# Designing a nanobody against a ferritin/DPS domain protein

Our target is a ferritin/DPS domain-containing protein from unclassified Caudoviricetes.

Here is its sequence: MGNYSTAYYSAVALANDMKHVHTHAKGTLFDNIHNICNEYYEKANEEADTLAELAIEKEEAIMNPSYLLDGLDYKPTNYSRYSFELAMHTVMDCIEKYLVVLANLRNKTDDPSVQSLLDDMMRYWNKEKDYKIKARLADSDWE

And here is our starting nanobody, numbered sequentially along the chain: QVQLQESGGGLVQPGGSLRLSCAASGTTVNEYGMGWYRQAPGKERELVASITATGFPYYAESVEGRFTISRDNVKNTLYLQMNSLKPEDTAMYYCRDFYYDSWGQGTQVTVSS

Predicted complex (target, then binder):
Amino acid sequence: MGNYSTAYYSAVALANDMKHVHTHAKGTLFDNIHNICNEYYEKANEEADTLAELAIEKEEAIMNPSYLLDGLDYKPTNYSRYSFELAMHTVMDCIEKYLVVLANLRNKTDDPSVQSLLDDMMRYWNKEKDYKIKARLADSDWE
Amino acid sequence: QVQLQESGGGLVQPGGSLRLSCAASGTTVNEYGMGWYRQAPGKERELVASITATGFPYYAESVEGRFTISRDNVKNTLYLQMNSLKPEDTAMYYCRDFYYDSWGQGTQVTVSS
């Protein structure tokens, strides 16, 4: 399996995980979890489309993600409910997994236009993980 | 039923260290993510440090570089190593499980000269 195909499947996996958290949000901050994860679902799908197109341009075969996700030791999030703290920590883990894949692809390509695109993707998700989610977790009025 | 029991609090001088422990039963410390919270008198409870299911840590800005969260999956225990303690770290410290929303009863940390 090629490097662009792997990144494509990782974006699909992220989208699937964000959809699951989105549909299983619970508690006082339901709307926040619901809206945040929907935004990440949409962003991950946009990036999945971009990465699929890159894989095709690089002549990598891409298959239906359902077939390959089962074979990749991918372990999706699958809790029955997500309160705010659980949701934010799950999202951090999911984003980190995707960032590792993007970084690996970034290190293996020498095309400057692809490098720039991957840098933009990684910058978005690092800001979400390291700034926005941290700011949401810093709220001291949990009670 | 999930039960969390904190220990390791006490009285310590500024600049000192303490290690808090949270023994868990009815859940595992690496399944859902867990965190340490503190509440000083007259203040709201605040998240101090947390760790995700996969082991990724978070620290509040006020403690970053001084506190370290960790866990021992064999002993099913969450830890908070607190170094370079300051009077403003004085609080009741609680551990929390993020799935069941279970809290321990707390352990008191007092930093005073």

Every structure and outcome you will meet is computed by a model, and none has been measured.

## Y32W + F98L + Y100W

We begin with Y32W in the binder's CDR1, plus F98L and Y100W in CDR3. The prediction places this variant far below the starting design, which remains our running best.

Before the swaps, binder Y32 rests on target Y79, F98 lies against target E85, L86 and H89, and Y100 just grazes target R81. Afterward, the model cannot place the nanobody reliably, and we cannot say which swap is responsible.

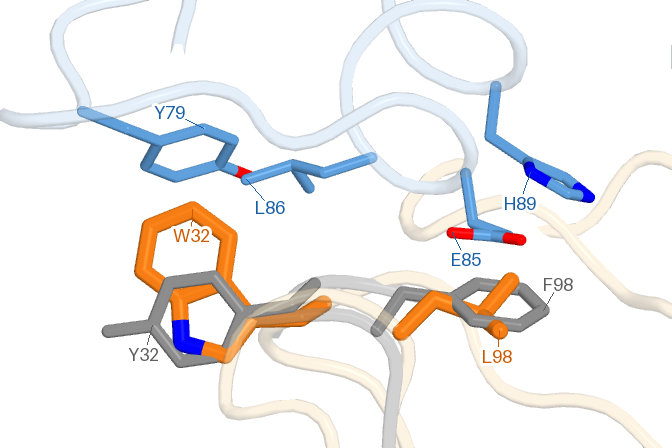
F98L and Y32W are laid onto the earlier pose by target Y79, E85, L86 and H89, with old side chains gray, new ones orange and target residues blue. Only one of the repeated predictions is pictured each time, with dashes for its possible hydrogen bonds; the discussion ignores those that don't recur across predictions.

## Y99V

Now take a single CDR3 swap. With Y99V, predicted binding worsens sharply.

The tyrosine hydrogen-bonds to target S80 and R81 and leans on R81 and L86. With valine, no dependable complex emerges. A short, beta-branched side chain may lack the reach for this patch, or may distort the binder's loop.

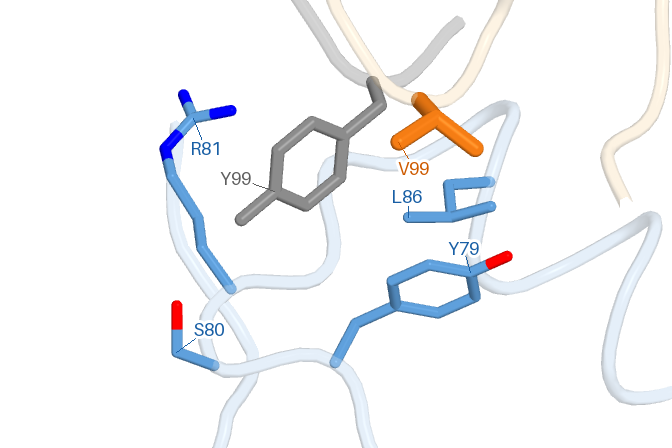
Y99V is shown with target Y79, S80, R81 and L86.

## D101R

Where D101R is made, also in CDR3, the binder's predicted affinity climbs.

Think about the charges. The aspartate sits near target E85, negative beside negative. Arginine removes that repulsion and forms a salt bridge with target E143, while binder framework residue Y37 gains a hydrogen bond to E85. A better match to this acidic patch is the likely explanation, and we carry D101R forward.

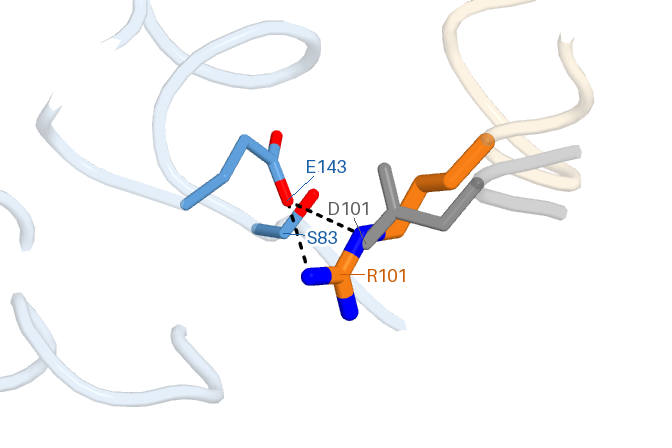
D101R is shown with target S83 and E143.

## Y32H

Back in CDR1, we try Y32H. Relative to the running best, it is predicted to bind about the same.

Histidine keeps a ring against target Y79 and adds a hydrogen bond to it. Elsewhere, binder T52 picks up target M92, but binder Y99 loses its hydrogen bond to target S80. These changes may simply cancel, and the running best keeps its tyrosine.

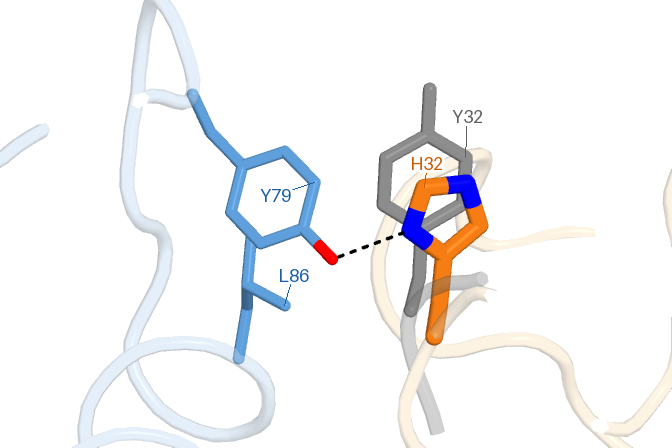
Y32H is shown with target Y79 and L86.

## Y32H + Y99L

What about Y32H + Y99L? From what the model says, the pair likely has little effect on binding, and it is not adopted.

H32 now only brushes target Y79 and L86. L99 stays against Y79 but gives up the tyrosine's contacts with target S80, R81 and L86, hydrogen bonds included. So those bonds look dispensable here. Leucine may offer reach that valine lacks, although the two are tested in different backgrounds.

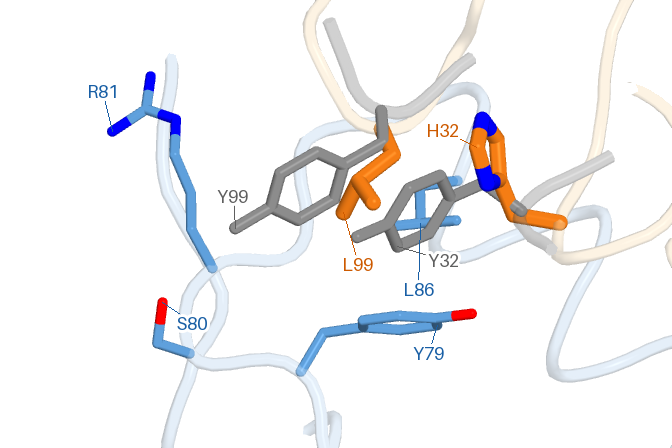
Y99L and Y32H are shown with target Y79, S80, R81 and L86.

## F98M + Y99F

Next come two CDR3 neighbors. For the F98M + Y99F variant, modelled binding deteriorates.

Methionine still covers target E85, L86 and H89. F99 keeps the backbone hydrogen bond to target R81, but loses the tyrosine's other hydrogen bonds and its contact with target Y79. Farther off, binder T54 loses a backbone hydrogen bond to target D93. A flexible methionine may fit less snugly than a ring, but we cannot separate the two swaps.

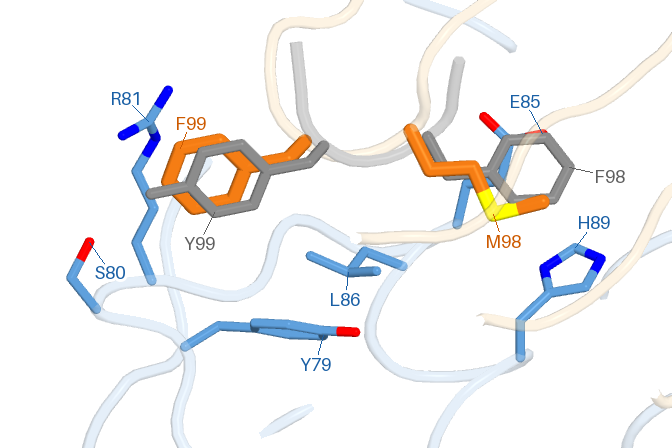
Y99F and F98M are shown with target Y79, S80, R81, E85, L86 and H89.

## Y32H + F56Q

Now Y32H comes with a CDR2 swap, F56Q. The prediction puts this pair above the running best.

F56 rests only on target E96. Glutamine keeps that contact, adds packing against target M92, and hydrogen-bonds to D93 and the M92 backbone, so an amide seems to suit this largely polar stretch of helix. H32 bonds to target Y79 and binder Y58 to the backbone of target A138, while binder Y99 loses bonds to target S80 and R81.

Since Y32H alone is neutral, F56Q probably drives the gain, though it may need the histidine. We carry both forward.

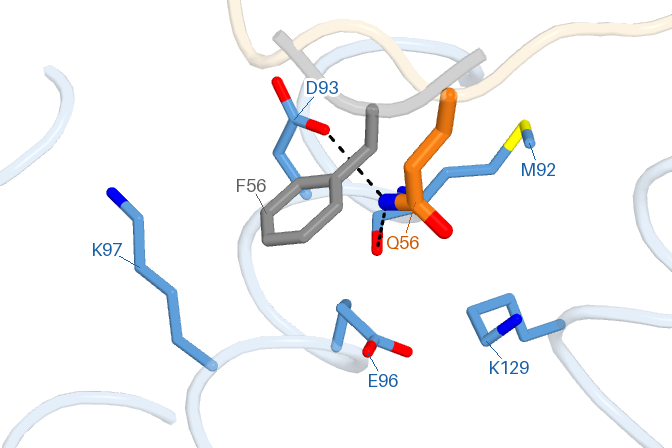
F56Q is shown with target M92, D93, E96, K97 and K129.

## T52F

We stay in CDR2. Binding with T52F is predicted to worsen drastically.

Threonine nestles against target H89, M92 and D93 and hydrogen-bonds to D93. With phenylalanine, the model finds no convincing way to dock. The ring cannot make that bond, and it is probably too bulky for a spot so close to the helix.

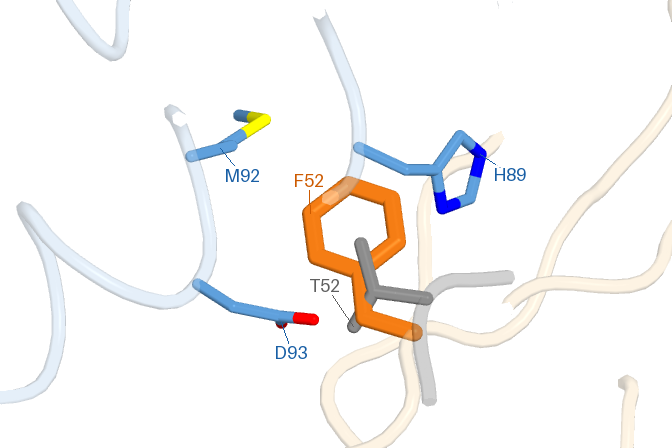
T52F is shown with target H89, M92 and D93.

## H32Y + Q56T + R101D

Here two reversions, H32Y and R101D, accompany Q56T. Where these swaps are made, computed affinity falls a long way.

Y32 still touches target Y79, but without the hydrogen bond. The shorter T56 bonds to target D93 yet loses M92 and E96. R101, which by now rests on target S83, gives way to an aspartate that hardly reaches it. Returning a negative charge to this acidic neighborhood plausibly hurts, but all three swaps could contribute.

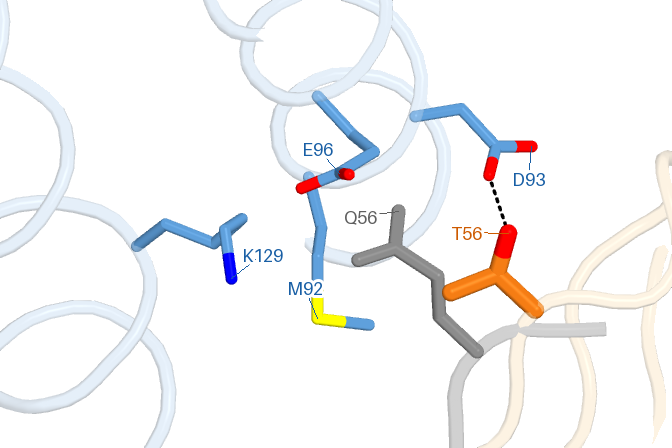
Q56T is shown with target M92, D93, E96 and K129.

## T54S + Q56F + Y58H

These three swaps all sit in CDR2. Relative to the running best, T54S + Q56F + Y58H is expected to bind better.

The nanobody shifts on the target. S54 keeps both hydrogen bonds to target D93. F56 now spreads across target D93, E96, K97 and V100, much more surface than it covers in the earlier pose. H58 lies against target M92, E96 and K129, where the tyrosine met K134, L137 and A138.

Target K134 finds new partners: a backbone hydrogen bond with binder Y59 and a salt bridge with binder E64. In exchange, binder E31 loses its bond to target Y79, and T52 comes away from target H89 and M92. The gain may belong to the whole rearrangement, and all three swaps join the running best.

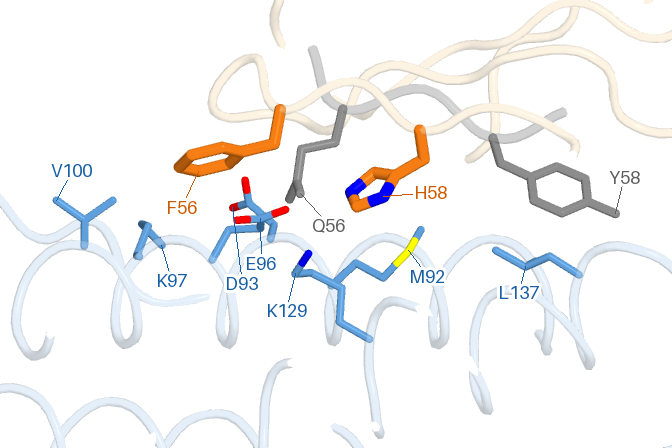
Q56F and Y58H are shown with target M92, D93, E96, K97, V100, K129 and L137.

## T52P + F98Y + R101I

This variant combines T52P in CDR2 with F98Y and R101I in CDR3. From what the model says, it likely diminishes binding severely.

We get no trustworthy complex to inspect. Proline removes the hydroxyl that bonds to target D93, tyrosine adds one near target E85, L86 and H89, and isoleucine removes a positive charge near target R81. The loss cannot be pinned on any one of them.

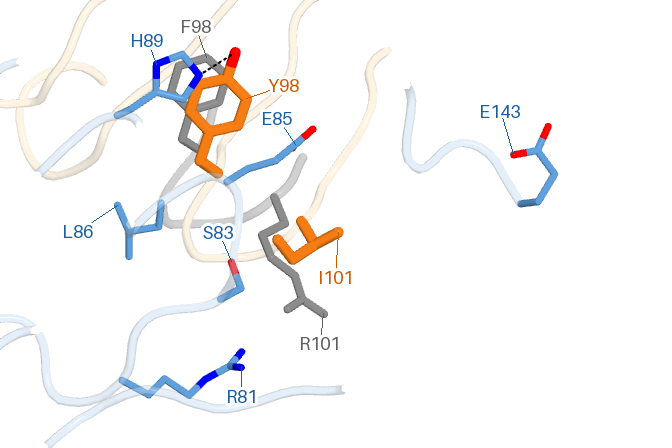
F98Y and R101I are shown with target R81, S83, E85, L86, H89 and E143.

## T52N + F56V + F98I

For the T52N + F56V + F98I variant, predicted binding deteriorates greatly.

Again the model cannot settle on a pose. Both phenylalanines lie along the target helix, F56 around E96 and F98 around L86, and smaller branched side chains probably cover it poorly. Asparagine may also upset the close fit at target D93.

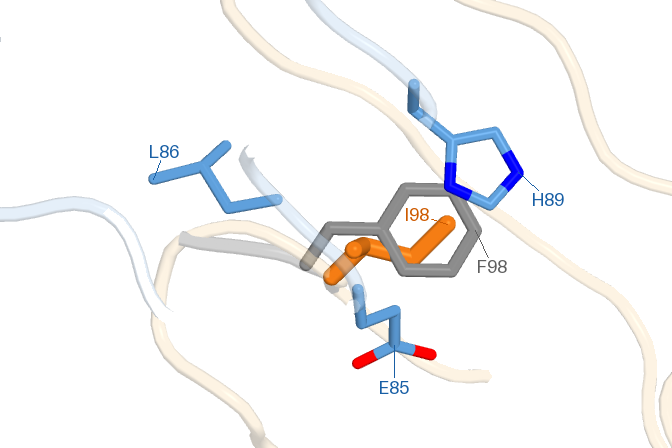
F98I is laid onto the earlier pose by target E85, L86 and H89.

## F56R + Y59R + F98D

With F56R + Y59R + F98D, three aromatic residues become charged. The prediction ranks this variant far below the running best.

No reliable arrangement comes out, so we reason from the old one. Aspartate at 98 would face target E85, and arginine at 56 would lie near target K97 and the hydrophobic V100. Both look unfavorable. Y59 bonds to target K134 through its backbone, making that swap harder to judge.

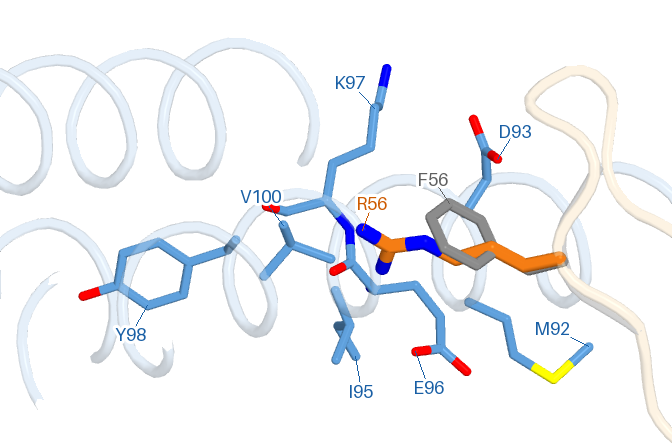
F56R is laid onto the earlier pose by target M92, D93, I95, E96, K97, Y98 and V100.

## F56Y + F98Y + Y99F

Now we add two hydroxyls and remove one. Binding with F56Y + F98Y + Y99F is computed to be much worse.

Y56 keeps target E96, K97 and V100 but loses D93, and F99 keeps target Y79 but loses L86. Y98 retains its packing and gains a hydrogen bond to target H89, while binder S50 loses both its bond and its packing there. Perhaps the new hydroxyl displaces the serine, though no variant isolates it. Notice that a new hydrogen bond need not mean a net gain.

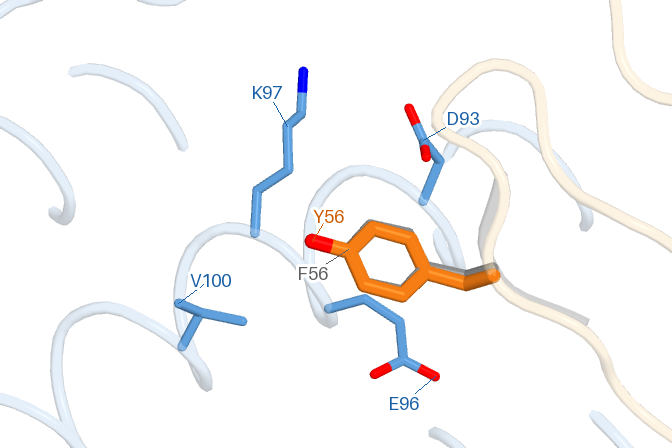
F56Y is shown with target D93, E96, K97 and V100.

## R96N

Where R96N is made, at the start of CDR3, predicted affinity drops steeply.

The arginine forms salt bridges with target E85 and E143. Asparagine, short and neutral, holds no lasting contact. Binder Y37 also comes off target W142, and binder F56 off target V100. Because this is a single swap, it is good evidence that the acidic pair favors a long, positive partner.

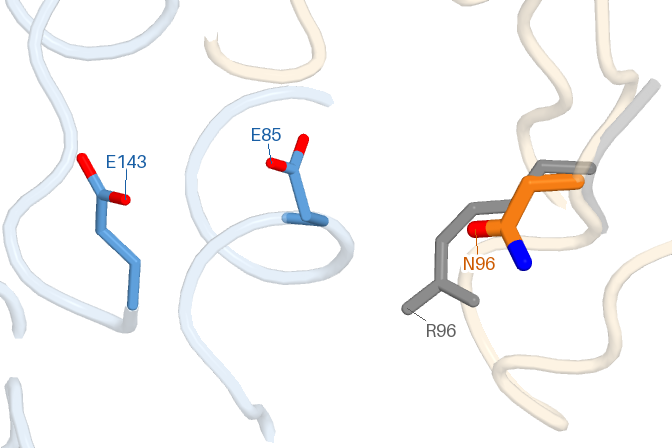
R96N is shown with target E85 and E143.

## R101W

Consider the other CDR3 arginine. Relative to the running best, R101W is predicted to bind far worse.

In the current pose, R101 merely sits near the like-charged target R81, yet with tryptophan the model finds no credible complex. The contacts do not explain this. The ring may be too bulky, or the arginine's charge may help at longer range.

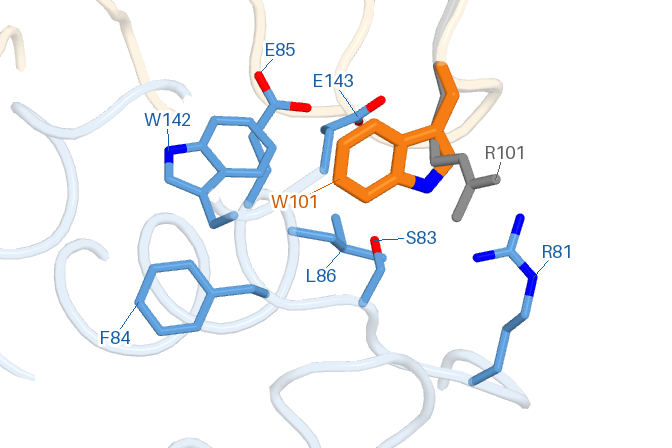
R101W is laid onto the earlier pose by target R81, S83, F84, E85, L86, W142 and E143.

## Y32H + T54S + Y58H + D101R

Our best design overall carries these four swaps, with position 56 back at phenylalanine. It is predicted to bind far better than the start, and the model is confident in its interface.

Here is its sequence: QVQLQESGGGLVQPGGSLRLSCAASGTTVNEHGMGWYRQAPGKERELVASITASGFPHYAESVEGRFTISRDNVKNTLYLQMNSLKPEDTAMYYCRDFYYRSWGQGTQVTVSS

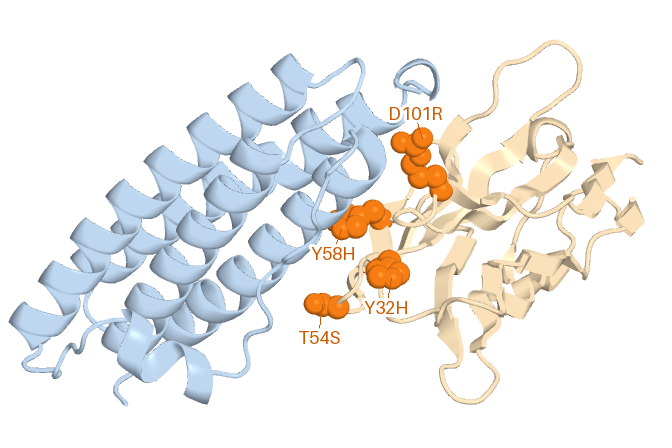
The whole final complex is shown with the target pale blue, the binder pale orange and side chains that differ from the start as orange spheres.

So what do the predictions favor against this target? In CDR3, they favor arginine at 96 for target E85 and E143, and arginine over aspartate or tryptophan at 101. They favor phenylalanine at 98 against target E85, L86 and H89: every variant replacing it loses ground, though always with other swaps present. At 99, tyrosine serves against target Y79 and L86, and leucine appears tolerable.

In CDR2, they favor small hydroxyl-bearing residues at 50, 52 and 54, bonding to target H89 and D93. Position 56 depends on its neighbors, with glutamine suiting one pose and phenylalanine the pose with S54 and H58. In CDR1, either histidine or tyrosine at 32 can meet target Y79. The framework takes part too, with Y37 on target E85 and W142, L47 on L137, and E64 paired with K134.

And they steer us away from bulk at binder position 52, valine at 99, losing the charge at 96, and placing acidic side chains beside target E85.